A phenylalanine in a loop of human 6-pyruvoyl tetrahydrobiopterin synthase marks the site considered here, and two helices of a 78-residue minibinder meet around it. All structures and binding outcomes below come from computation, and none has been measured.

Target sequence: MSTEGGGRRCQAQVSRRISFSASHRLYSKFLSDEENLKLFGKCNNPNGHGHNYKVVVTVHGEIDPATGMVMNLADLKKYMEEAIMQPLDHKNLDMDVPYFADVVSTTENVAVYIWDNLQKVLPVGVLYKVKVYETDNNIVVYKGE

Starting binder: SMPEEFIKHFGGRYGKFFEYVVKEDFSKAQEYADKLKESGAVSSLAFLVELFLRRFPDISEESRKYAEEALERLRALQ

The predicted pose of the binder on its target:
Amino acid sequence: MSTEGGGRRCQAQVSRRISFSASHRLYSKFLSDEENLKLFGKCNNPNGHGHNYKVVVTVHGEIDPATGMVMNLADLKKYMEEAIMQPLDHKNLDMDVPYFADVVSTTENVAVYIWDNLQKVLPVGVLYKVKVYETDNNIVVYKGE
Amino acid sequence: SMPEEFIKHFGGRYGKFFEYVVKEDFSKAQEYADKLKESGAVSSLAFLVELFLRRFPDISEESRKYAEEALERLRALQ
Repeated sequence: MSTEGGGRRCQAQVSRRISFSASHRLYSKFLSDEENLKLFGKCNNPNGHGHNYKVVVTVHGEIDPATGMVMNLADLKKYMEEAIMQPLDHKNLDMDVPYFADVVSTTENVAVYIWDNLQKVLPVGVLYKVKVYETDNNIVVYKGE
Repeated sequence: SMPEEFIKHFGGRYGKFFEYVVKEDFSKAQEYADKLKESGAVSSLAFLVELFLRRFPDISEESRKYAEEALERLRALQ
């Protein structure tokens, strides 16, 4: 049943930000050492390096007239803990996260991974955007396409 | 299989580009090439196309022709 008020549906976006720390190396098994250095530059250092990633998750939907919410923020926090913090925080992406054993751990691929994990735990249709800050200057936005 | 592992490994827009090259959907491949160019990835894409052509000599003639032409266009932008 649609809500009272008939013709007006209040839509909103709700965002929550978290941070996690992870180390990694940009490296491809398809490349020689010289080719890896040329392609990835300083991010190919064999000792690896790390980032304090910031992730903003945006969900969208109708504001529930009974609760006044698009989504309970405590629930969103729980979903983000499961999808982002548990698998990634304080990990070496390439060695500790099975997905990245075979996929280069670029910021783009981190964003895709987070999106895919969130889709497994969030209600269908509510995930709008994942924004990943690898640094303040290196930012990726992924909307599932 | 040969190119599928390469495609998965690089992922992202690079992976999509090569996926569509292999599938002979060159209009979609070009869409991803254009997105990569807009983000400043001309040199990286050119490098990976050259590597792809060297590593996978047995791709279809249509895919090889498109990739060679794409490489030529990317090199012209450098």

That phenylalanine is the target's F30. Binder helix 1 lies against the target loops carrying S28 to F30 and D102 to V104, while helix 4 reaches from target F30 and L31 to a helical patch of E35, K38 and L39. Each trial mutates the best design so far, called the incumbent, and is compared with it.

Trial 1. Variant F47V is predicted to preserve affinity. In helix 4, binder F47 rests against target L31, E35, K38 and L39, whereas the smaller valine reaches only L39. Elsewhere, binder Y32 gains contact with target E145. The aromatic ring seems dispensable despite its broad reach, but the incumbent stays.

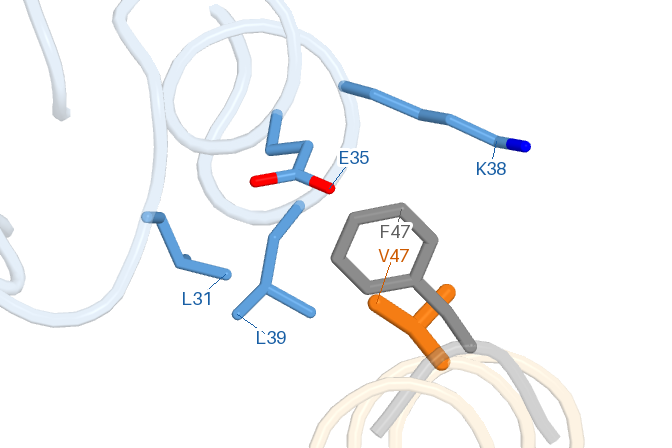
F47V is shown with the old side chain in gray, the new one in orange, and target L31, E35, K38 and L39 in blue. Dashes in these pictures mark polar contacts in a single prediction; only those that persist from model to model count as bonds in the text.

Trial 2. Under E5K, the interface is expected to become neither stronger nor weaker. Binder E5, in helix 1, forms a salt bridge with target K29 and leans on F30. Lysine loses the bridge and only grazes F30, while binder Y32 and L48 pick up target E145 and L39, respectively. Either the bridge is worth little or these gains offset it. The mutation is not kept.

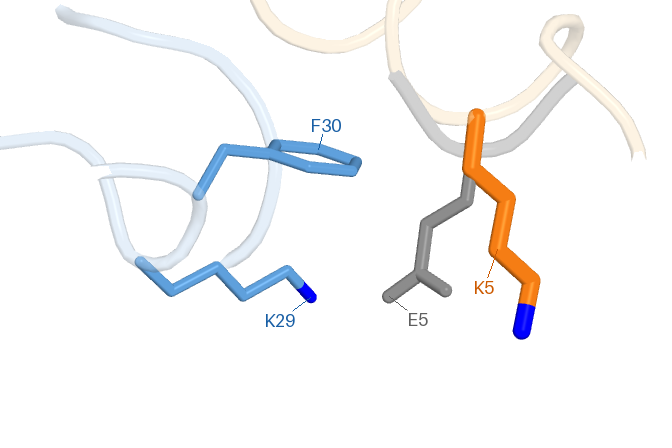
E5K is shown beside target K29 and F30.

Trial 3. The affinity prediction for H9Y is a steep decline from the incumbent. Binder H9, in helix 1, hydrogen-bonds to target S28 and the backbone of D102, nestles among S28, F30 and V104, and shares a backbone hydrogen bond with V104. The tyrosine variant cannot be placed reliably. Plausibly, its longer side chain does not fit where the compact, polar imidazole does. H9 stays.

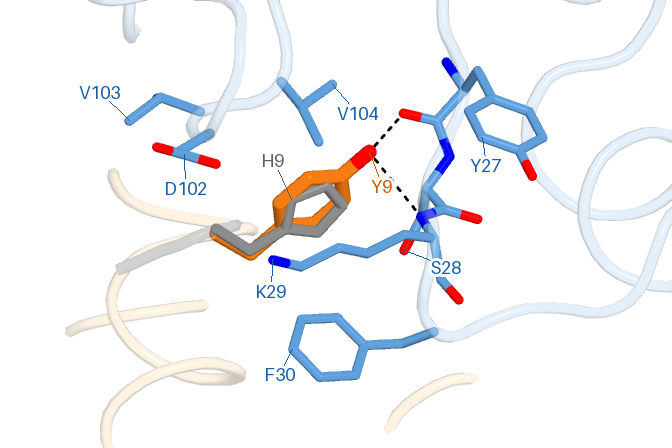
H9Y is shown among target residues including S28, F30, D102 and V104.

Trial 4. Modelling suggests that R54H hinders recognition of the target. Binder R54, in helix 4, forms a salt bridge with target E35. Histidine is shorter and mostly neutral, so it probably cannot maintain that pairing, although its modelled position is uncertain. Arginine is retained.

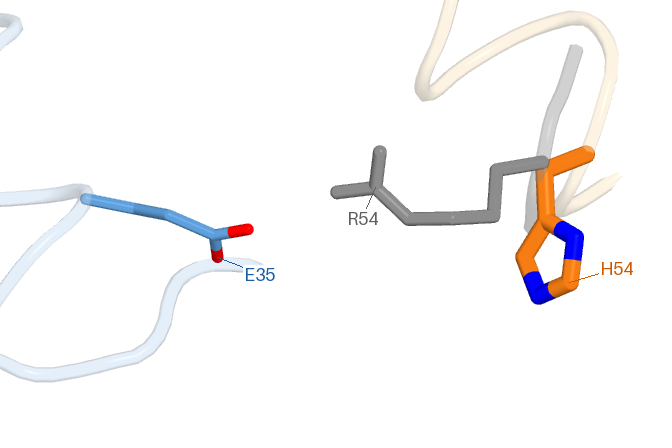
R54H is shown with target E35.

Trial 5. F10L is predicted to destabilize the complex. Binder F10, in helix 1, sits against target S28 and V104, and its backbone hydrogen-bonds to N109. No dependable arrangement emerges for leucine. Since both residues are hydrophobic, the ring's size or flatness may be what matters, and F10 remains.

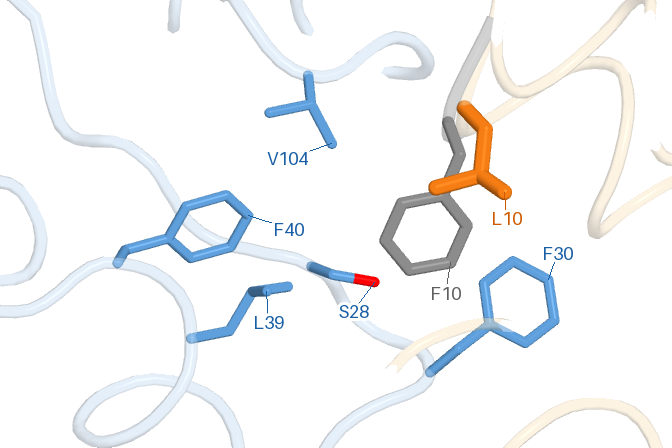
F10L is shown with target S28, F30, L39, F40 and V104.

Trial 6. Variant H9W is computed to lower affinity. Histidine's bonds to target S28 and D102 cannot be compared with new contacts, because the variant's placement is unreliable. Tryptophan can also donate a hydrogen bond, but its double ring is probably too bulky for the space between the loops. The incumbent stands.

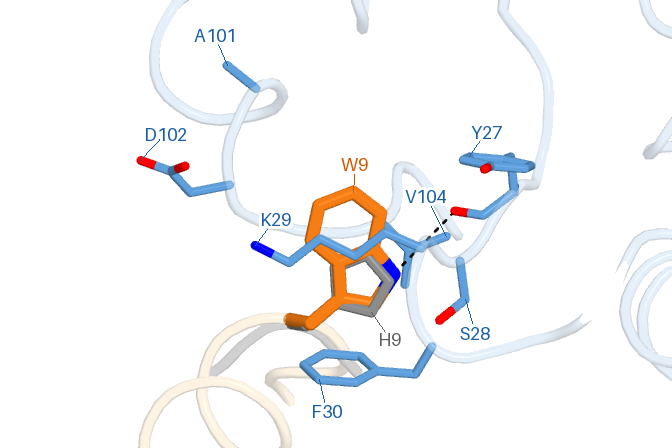
H9W is shown near target residues including S28, F30, D102 and V104.

Trial 7. Under F47L+R55E, the modelled interface becomes stronger. Both positions lie in helix 4. Of the phenylalanine's target partners, L47 keeps only E35. Binder R55 lies against target F30 and hydrogen-bonds to its backbone, whereas E55 merely brushes it. Meanwhile, binder L51 gains contact with F30.

The helix may settle differently against the loop, but the contacts, mostly losses, do not readily explain the gain. Neither mutation can be credited alone, and both pass into the new incumbent.

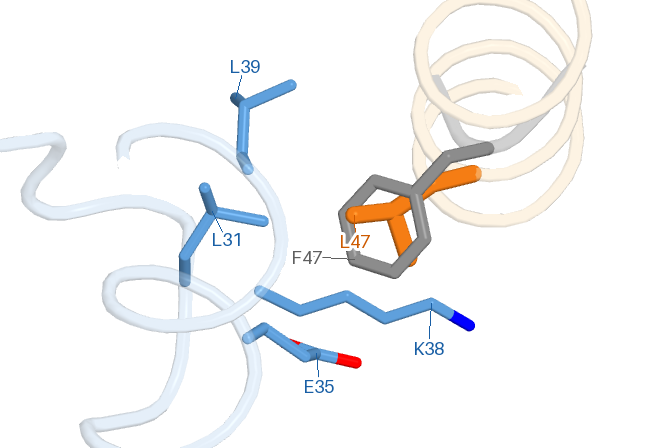
F47L is shown with target L31, E35, K38 and L39.

Trial 8. The affinity prediction for E5K, on this new background, is a slight improvement over the incumbent. Here binder E5 already lacks a lasting target contact, and lysine makes none either, so contacts offer no explanation. Unlike in trial 2, there is no salt bridge to lose, which may be why the same mutation fares differently. K5 is carried forward.

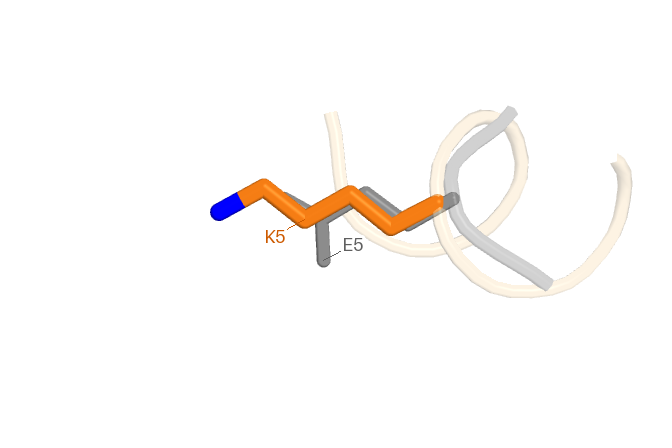
E5K is shown with no target residue near enough to draw.

Trial 9. Modelling suggests that H9F+F10N severely hinders recognition. In the incumbent, binder H9 bridges the target loops, and F10 lies against target S28 and F30. Neither replacement can be located with confidence. Phenylalanine lacks histidine's hydrogen-bonding nitrogens, and asparagine lacks a broad nonpolar face, so either or both could be responsible. The pair is discarded.

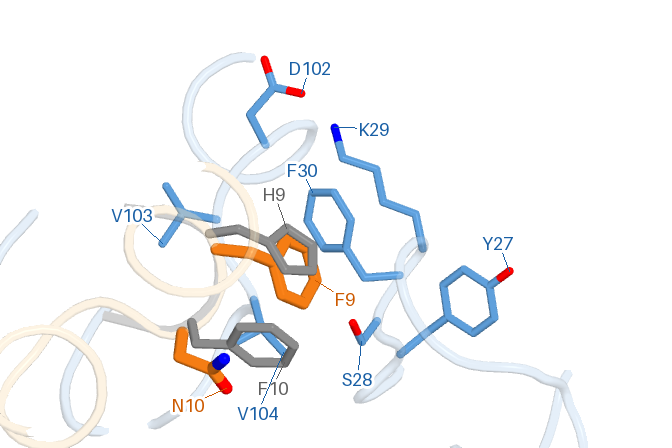
H9F+F10N is shown among target residues including S28, F30, D102 and V104.

Trial 10. L51V is predicted to stabilize the complex greatly. In helix 4, valine touches target F30 and L31 just as leucine does. The differences appear elsewhere: binder F10 regains target V104, and binder L47 and L48 both meet target L39. A reasonable inference is that the shorter side chain lets the surrounding hydrophobic surfaces fit more closely. V51 joins the incumbent.

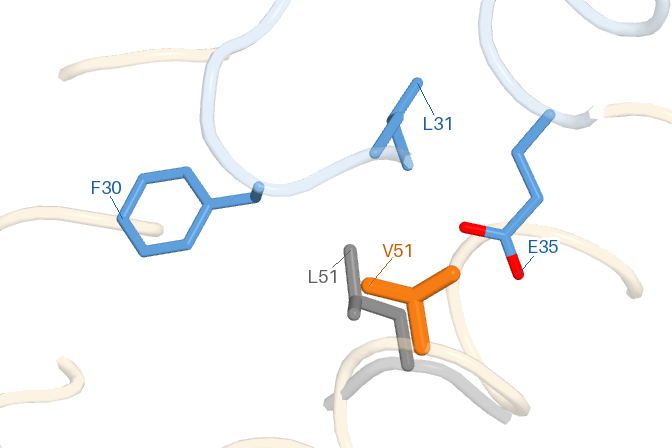
L51V is shown with target F30, L31 and E35.

Trial 11. Variant K5Y is predicted to lower affinity. Binder K5 now just skims target F30. Tyrosine lies against K29, F30 and D102 and hydrogen-bonds to K29 and D102, while binder R13 gains a salt bridge with target E108. These richer contacts do not explain the decline, a reminder that added contact need not be favorable. K5 stays.

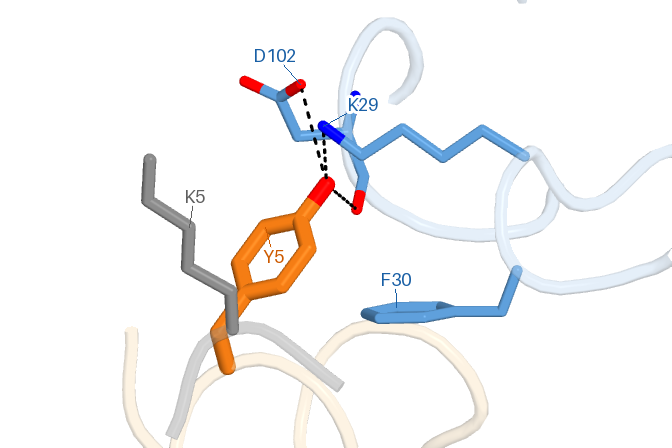
K5Y is shown beside target K29, F30 and D102.

Trial 12. Under H9D, the interface is expected to become far weaker. Aspartate keeps the hydrogen bond to target S28, the contact with F30 and the backbone pairing with V104, and adds hydrogen bonds to V104 and N109. However, it loses the bond to the D102 backbone and the close fit against S28 and V104. Binder F10 also gives up target F30, V104 and N109 for L39, while binder L47 and F56 gain target K38 and F30, respectively.

A small, charged side chain appears unable to fill histidine's place, and it may unsettle its neighbor too. The mutation is rejected.

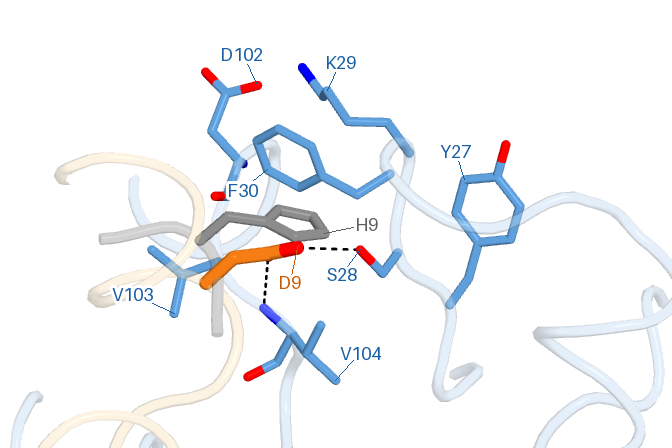
H9D is shown with target residues including S28, F30, D102 and V104.

Trial 13. The affinity prediction for Y14M+E55N shows no real departure from the incumbent. Binder position 14, in helix 2, has no persistent target contact with either residue. E55 by now rests on target F30, which asparagine hardly reaches, and binder F10 and L47 lose target F30 and L39, respectively. These losses seem tolerable, though the mutations could offset each other. Neither is kept.

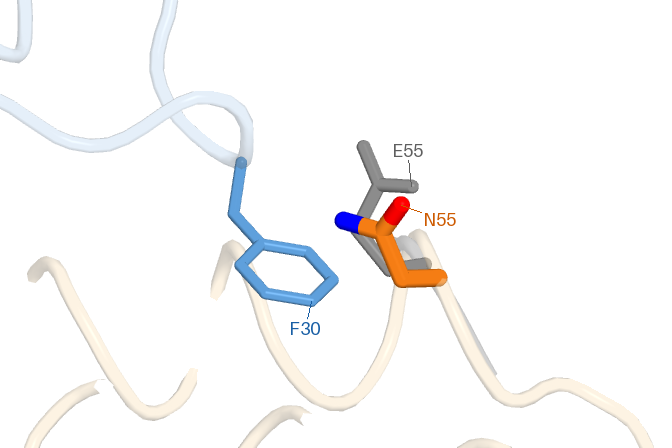
E55N is shown beside target F30.

Trial 14. Modelling suggests that V21A has essentially no effect on recognition. Neither valine nor alanine at this helix 2 position engages the target, which fits the result. Binder K8 gains a hydrogen bond to target Y99 and binder L47 meets target K38, without evident benefit. The incumbent is unchanged.

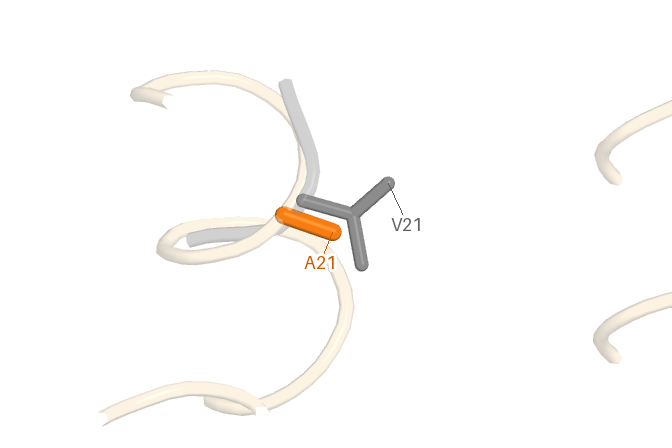
V21A is shown with no target residue close enough to draw.

The best design overall is the one from trial 10. It carries E5K+F47L+L51V+R55E, has a confidently modelled interface, and is predicted to bind far better than the start.

Final binder: SMPEKFIKHFGGRYGKFFEYVVKEDFSKAQEYADKLKESGAVSSLALLVEVFLREFPDISEESRKYAEEALERLRALQ

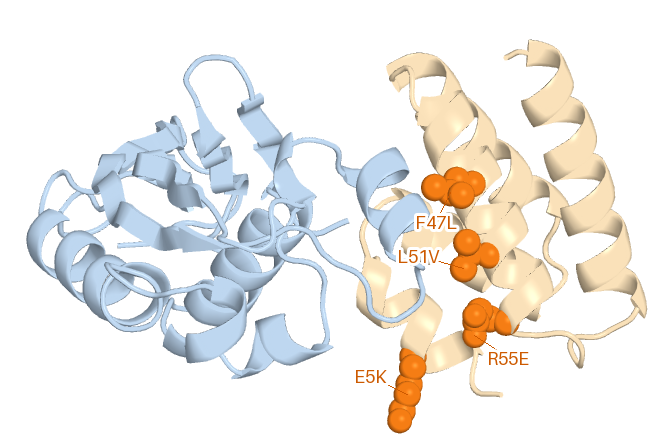
The final complex is shown with the target in pale blue, the binder in pale orange, and the side chains that differ from the start as orange spheres.

For this target, the predictions favor histidine at binder position 9, hydrogen-bonded between target S28 and the D102 backbone, with phenylalanine at position 10 against S28, F30 and V104. Binder F6 and K8 flank them on target F30 and V103, though neither is varied here. On helix 4, the predictions favor arginine at 54 to pair with target E35, and a compact valine at 51 over F30 and L31, with binder L47 and L48 reaching target L39. Leucine at 47 and glutamate at 55 are supported only as a pair, and lysine at 5 only slightly and in one background. The changes to avoid, by the same predictions, are larger aromatics or aspartate at 9, loss of the ring at 10, histidine at 54 and tyrosine at 5.